Student: The target is a phosphodiesterase from Hyphomicrobiales, possibly just one domain of it.

Target sequence: MSKPDPDLPFSHPVPVATLHGETYLKLAPDAAARERIADELSLDGIDALSAEMKVTHANNGLVTIEGQLEAKVHPVCVVSLEPFDQTISEPVIVKFAPAGLIEKMTTRAEENGDEDFEPPDEIIDGVIDFGAVVTEFLALSLDPYPRKPNAVFKGGDPVEPKISPFDALKALKADKA

Starting minibinder: SRYEKALRKIRESRQEFKEEYEEALEELREQYGEDSEAFKSEKRALDRHYLRVMRYFRRQVRDVMEEQYRQVRRRRERQ

Structure prediction before any mutation:
């Protein structure tokens, strides 16, 4: 029986032997796990995080994961240095395989000149940690330069009572996201 | 931290590639028309390449995060 990895902010180990054909998996870390993920990823917080995944375990040992990650996060704005809300919706697509299968697939790709081949990740000790998968896809999906739609230069001025030049950029930035 | 900077760099590169993909897709639509067989064929090739590159970025993220976890594990095991 696989036990959670205490070094991961969110751990959900699944022995591949328990995965038969197609399995549907939905993960949504609890508040404590979301805090650990947010700290790891330098977010002010995570209001919601979930991933729905179809997991296909083929007879040859290949495990294919296809799904969607949904999150509501609080990154820190690079302009104002204040947290704000940002929504993420991204596909989750990854393959895992035993080392022997990876070797066979790699050799075949080289023999066929397949320039678009990307090897699967290795299954270690017969287990896939889907918590790590979810965390990795969130980490990949974060905005590299998060900006509030109507960011104001942070200079100590407490209030801007009128329309600022940044209000015009808010509509444009929202269209470009 | 150096891990935060590495993740930001990977995310930046991924975003630039997504923008390039969208531009290439739009060019295919303009050249062939979205309903044409030529568009569908070229889009399949573009999408296969896109998925390969996206898996590469995910692997880079995994490598950074695994190194970070390895440092935490080493510190814990010494205590």
């Amino acid at each position: 029986m696989s036990k959670p990895d205490p070094d991961l902010p969110f751990s959900h180990p699944v022995p591949v032997a328990t995965l038969h054909g197609e399995t549907y998996l939905k993960l949504a870390p609890d508040a404590a796990a979301r805090e650990r993920i947010a700290d790891e990823l330098s977010l002010d917080g995570i209001d919601a995080l979930s991933a729905e995944m179809k997991v296909t375990h083929a007879n040859n040992g290949l495990v294919t994961i296809e799904g969607q990650l949904e999150a509501k996060v609080h990154p820190v704005c690079v302009v104002s240095l204040e947290p704000f809300d940002q929504t993420i919706s991204e596909p989750v697509i990854v393959k895992f395989a035993p080392a022997g299968l990876i070797e066979k697939m790699t050799t075949r790709a080289e023999e066929n000149g397949d320039e678009d081949f990307e090897p699967p990740d290795e299954i270690i000790d017969g287990v896939i940690d889907f918590g790590a998968v979810v965390t990795e896809f969130l980490a990949l999906s974060l905005d590299p330069y998060p900006r509030k739609p109507n960011a104001v230069f942070k200079g100590g001025d407490p209030v801007e009572p009128k329309i600022s030049p940044f209000d015009a950029l808010k509509a444009l930035k929202a269209d470009k996201a | 931290s150096r891990y935060e900077k590495a993740l930001r760099k990977i995310r930046e590169s991924r975003q630039e590639f997504k923008e390039e993909y969208e531009e290439a897709l739009e060019e295919l639509r303009e050249q062939y028309g979205e309903d044409s067989e030529a568009f569908k064929s070229e889009k399949r090739a573009l999408d296969r390449h896109y998925l390969r590159v996206m898996r590469y970025f995910r692997r880079q993220v995994r490598d950074v995060m695994e190194e970070q976890y390895r440092q935490v594990r080493r510190r814990r095991e010494r205590q």

All the structures and binding outcomes here come from computational prediction rather than measurement.

What does the replacement R11I do in the binder's first helix?

Tutor: The candidate ranks far worse than the start. Binder Arg11 hydrogen-bonds to the backbone of target Ala139 and rests against Leu142 and Pro144. Isoleucine touches all of these but cannot make the hydrogen bond, which probably explains the loss.

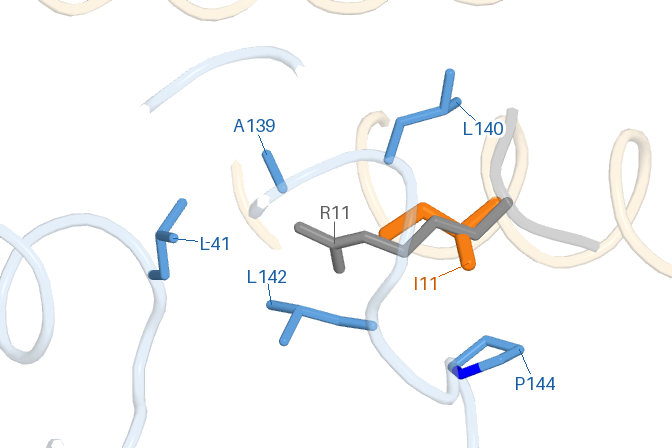
R11I near target Ala139, Leu142 and Pro144, with the old side chain gray, the new one orange and target residues blue. Only one of the repeated predictions is pictured each time, with dashes for its possible hydrogen bonds; the text goes by what most predictions agree on, which may be fewer bonds.

Student: What about E12R, next door?

Tutor: It is predicted to bind more weakly than the start. Both side chains lie against target Tyr145 and hydrogen-bond to it, so the contacts don't explain why reversing the charge hurts.

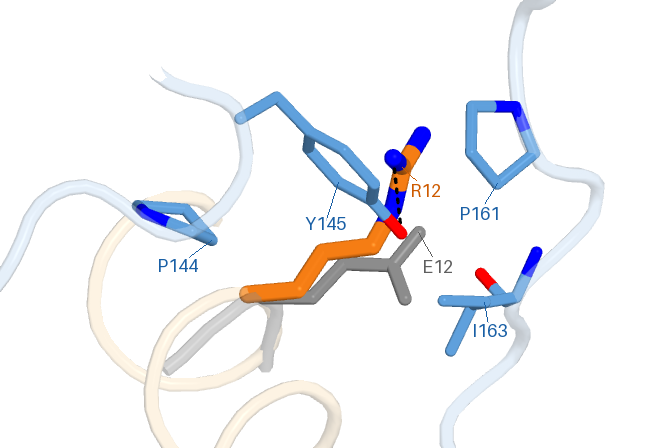
E12R near target Pro144 and Tyr145, with the old binder laid onto the new pose.

Student: And Q15N?

Tutor: The ranking hardly moves, so Gln15 stays. The shorter asparagine only grazes target Pro144, where glutamine sits snugly. Binder Arg8 now meets that proline, perhaps compensating.

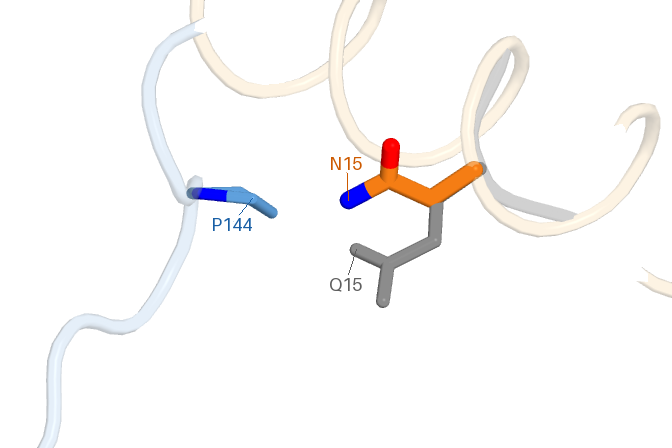
Q15N beside target Pro144, with the old binder laid onto the new pose.

Student: How does R73M fare, in the second helix?

Tutor: The modelled interaction gets weaker. Binder Arg73 forms salt bridges with target Asp5 and Asp7, while neutral methionine finds no lasting partner, suggesting that this acidic patch favors a positive charge. Binder Tyr69 also trades target Leu8 and Pro9 for Asp7.

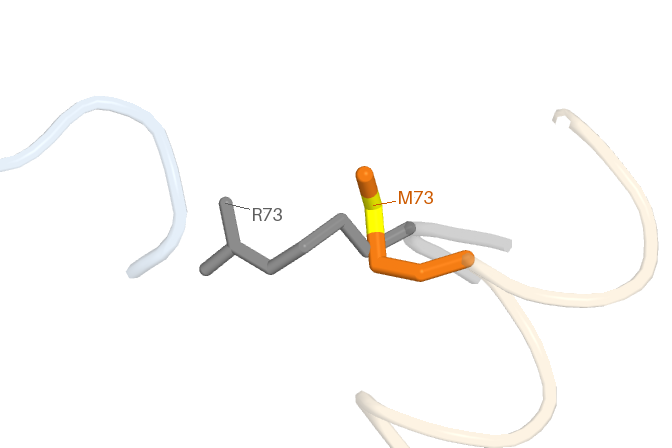
R73M, with no target residue close enough to draw.

Student: What happens with R62K?

Tutor: This candidate is predicted to bind more tightly and becomes the running best. At this second-helix position, both side chains lie against target Asp121 and Glu136, but the salt bridge moves from Asp121 to Glu136. Lysine may spread the binder's positive charge more usefully, since binder Arg58 and Arg59 already pair with Asp121.

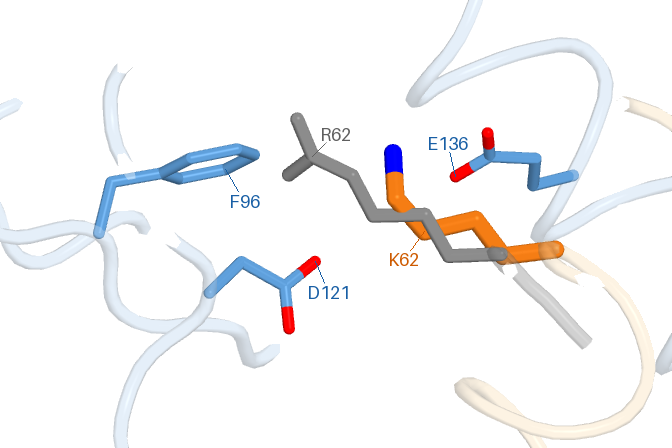
R62K among target Phe96, Asp121 and Glu136.

Student: With Lys62 in the binder, what does R58Y do?

Tutor: It ranks far worse. Binder Arg58 lies against target Val94 and Phe137 while forming salt bridges with Asp121 and Glu136. Tyrosine offers nonpolar surface but no positive charge, a plausible cause, though its pose is too uncertain for any contacts to be read.

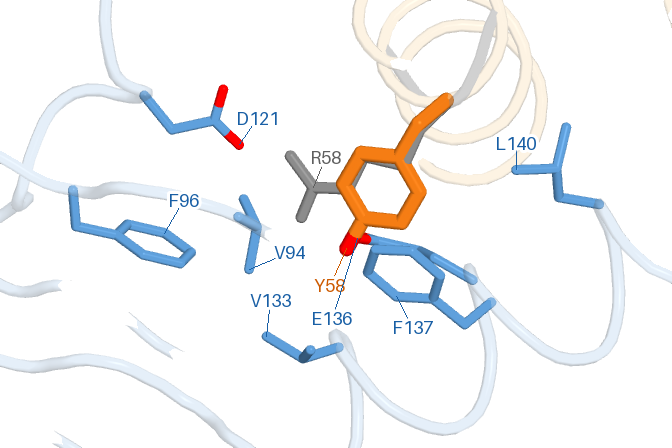
R58Y near target Val94, Asp121, Glu136 and Phe137, with the variant laid onto the earlier design's pose.

Student: And R73K?

Tutor: Predicted binding is about the same, and Arg73 stays. In the running best it forms a salt bridge with target Asp7, which lysine only brushes. Given the methionine result, keeping a positive charge nearby may matter more than that particular bridge.

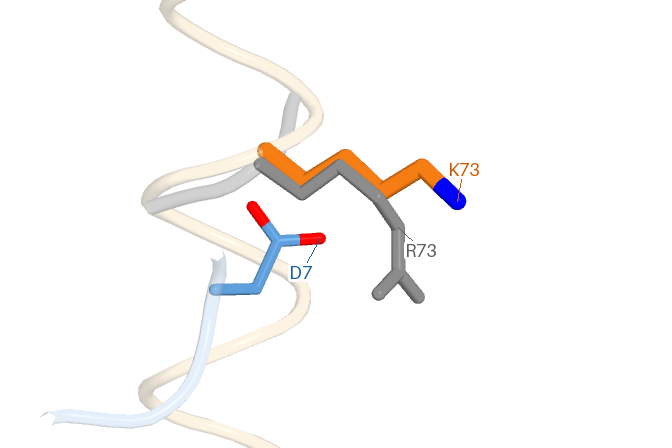
R73K beside target Asp7.

Student: What about A6N, early in the first helix?

Tutor: The modelled interaction gets stronger, so A6N joins R62K in the running best. Binder Ala6 only skims target Ala168 and Leu172, and asparagine has no persistent contact, so any benefit seems indirect. Binder Tyr3 gains a hydrogen bond and packing with target Glu40, and binder His49 settles against target Asp116. Meanwhile, binder Glu4 and Met65 lose their packing against target Ser42 and Thr135, respectively. How asparagine brings this about is unclear.

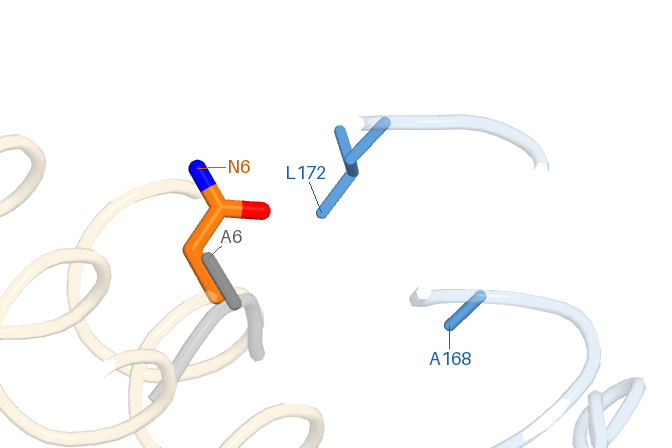
A6N near target Ala168 and Leu172.

Student: How does R58Y fare with Asn6 in the binder?

Tutor: It is again predicted to bind far more weakly. The pose shifts, and tyrosine merely grazes target Leu140, giving up arginine's salt bridges and its seat against target Val94 and Phe137. Binder Arg48 and His49 also let go of target Asp114 and Asp116. The site appears to need both a long aliphatic stem and a charged tip.

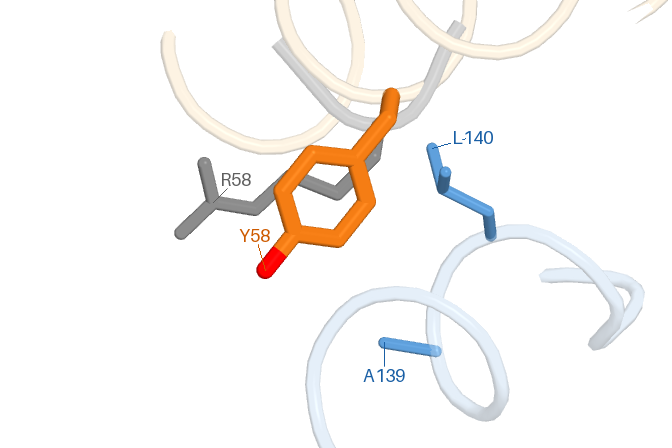
R58Y near target Ala139 and Leu140, with the old binder laid onto the new pose.

Student: What does A38K change?

Tutor: The candidate ranks about level with the running best and is not kept. Neither alanine nor lysine holds on to the target from this part of the second helix, so the added charge apparently goes unused.

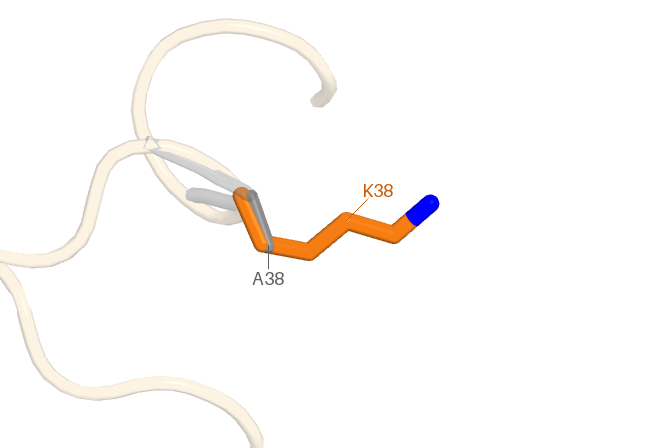
A38K, with no target residue close enough to draw.

Student: And Y56K, further along that helix?

Tutor: The modelled interaction is much the same, so Tyr56 stays. Its ring leans on target Leu172, whereas lysine lies against target Glu118, and binder Arg55 gains a hydrogen bond to that glutamate's backbone. The exchange may simply be an even one.

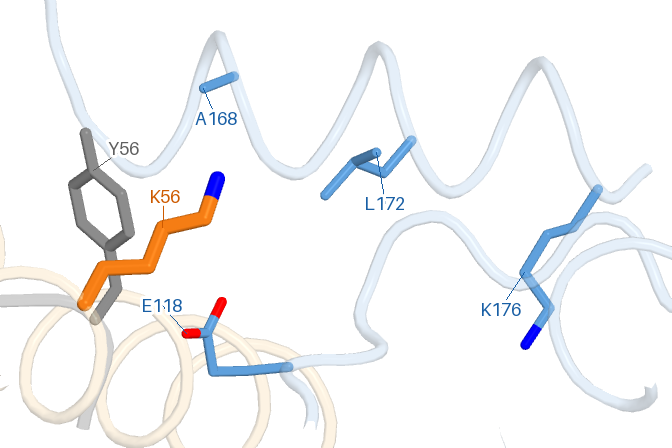
Y56K near target Glu118 and Leu172.

Student: What about Y21K, in the first helix?

Tutor: It ranks about the same and is not carried forward. Neither side chain steadily engages the target. Elsewhere, binder Leu51 and Arg55 reach target Ile93, and binder Arg52 hydrogen-bonds to the backbone of target Asp116. Binder Arg48 and His49 lose their hold on that same acidic loop, perhaps cancelling the gains.

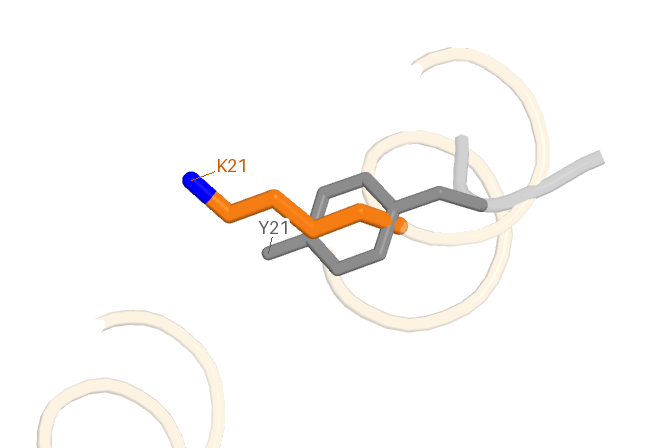
Y21K, with no target residue close enough to draw.

Student: How does D63G do?

Tutor: There is little change in predicted binding, and Asp63 remains. Neither residue has a lasting target contact. Glycine generally destabilizes helices, but any such cost to the second helix doesn't show in the ranking.

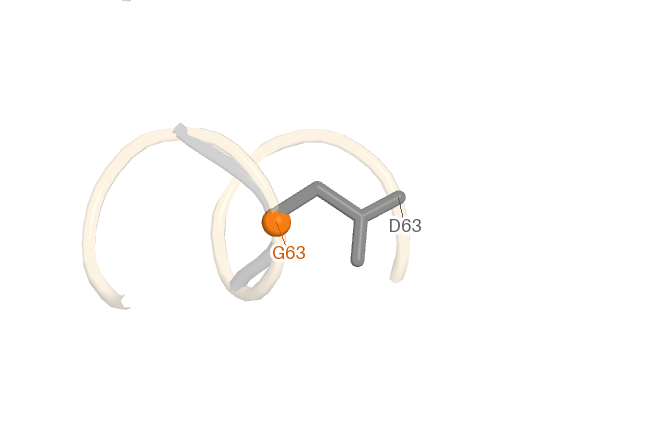
D63G, with no target residue close enough to draw.

Student: And the replacement E42I?

Tutor: The ranking stays roughly where it is, so Glu42 is retained. This second-helix glutamate has no steady partner, while isoleucine nestles against target Lys170, Lys173 and Ala174. Binder Tyr21 and Ala24 also reach target Phe166. The contacts don't explain why this extra packing brings no gain.

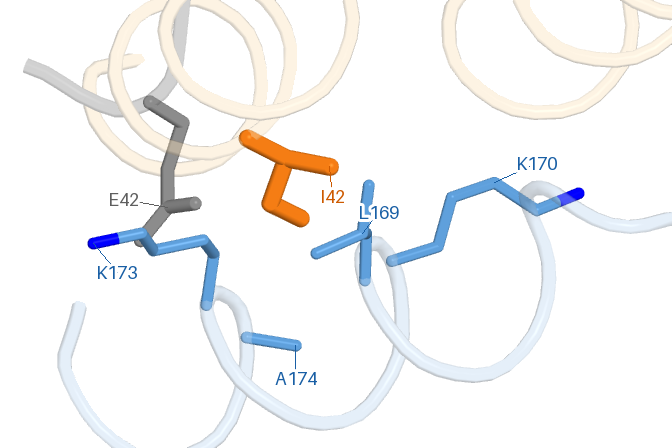
E42I near target Lys170, Lys173 and Ala174.

Student: What does F57Y do?

Tutor: It leaves the modelled interaction about as strong as before, and Phe57 stays. Either ring only skims target Leu140, and the added hydroxyl finds no partner on the target. Binder Arg55 picks up a hydrogen bond to the backbone of target Glu118, without evident benefit.

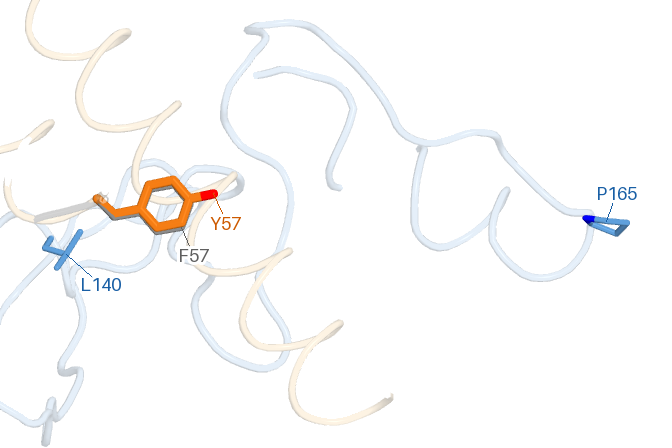
F57Y near target Leu140 and Pro165.

Student: What about L46I?

Tutor: This candidate ranks about the same, so Leu46 stays. The replacement moves a branch in a nonpolar side chain of the second helix, and neither form keeps contact with the target.

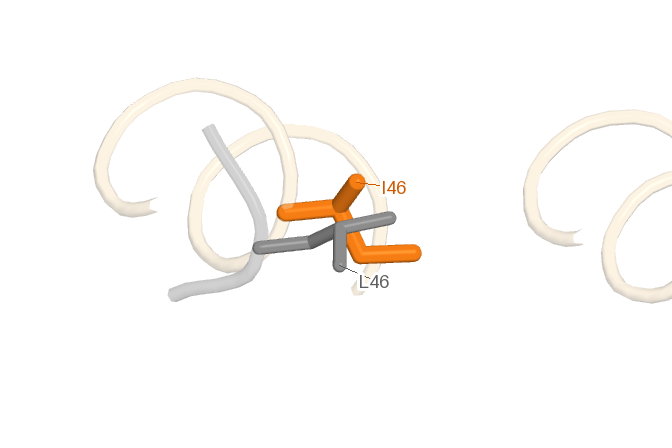
L46I, with no target residue close enough to draw.

Student: Which design is best overall?

Tutor: The one carrying R62K and A6N. It ranks far better than the start, and its interface is predicted with confidence.

Final sequence: SRYEKNLRKIRESRQEFKEEYEEALEELREQYGEDSEAFKSEKRALDRHYLRVMRYFRRQVKDVMEEQYRQVRRRRERQ

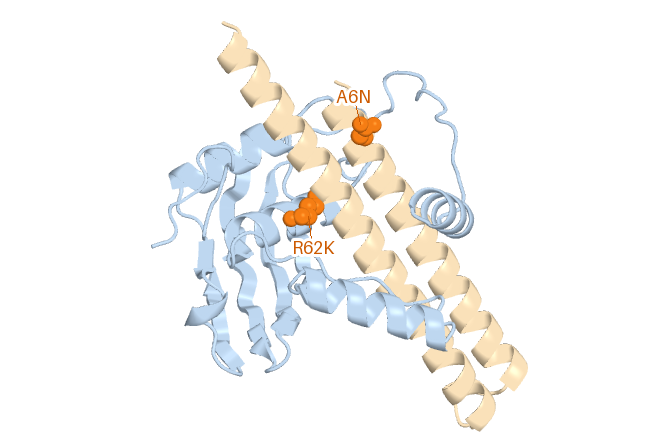
The whole final complex, with the target pale blue, the binder pale orange and the side chains changed by A6N and R62K as orange spheres.

Student: So what does this target want from a binder?

Tutor: The predictions favor a second helix that presents positive side chains to the target's acidic residues. Binder Arg58 appears central, pairing with target Asp121 and Glu136 while covering Val94 and Phe137. Lysine is preferred to arginine at binder position 62, where it pairs with target Glu136, and either serves at position 73, near target Asp7. Binder Arg48, Arg52, Arg59 and Arg76 add salt bridges, though no candidate tests them.

On the first helix, the predictions favor Arg11, which hydrogen-bonds to the backbone of target Ala139, and glutamate over arginine at position 12, beside target Tyr145. Asparagine does better than alanine at position 6, apparently indirectly.

They argue against tyrosine at binder position 58 and against trading arginine for isoleucine at 11 or methionine at 73. The replacements at 15, 21, 38, 42, 46, 56, 57 and 63 make little difference, even where they add packing, so extra contact alone is no reason to expect tighter binding.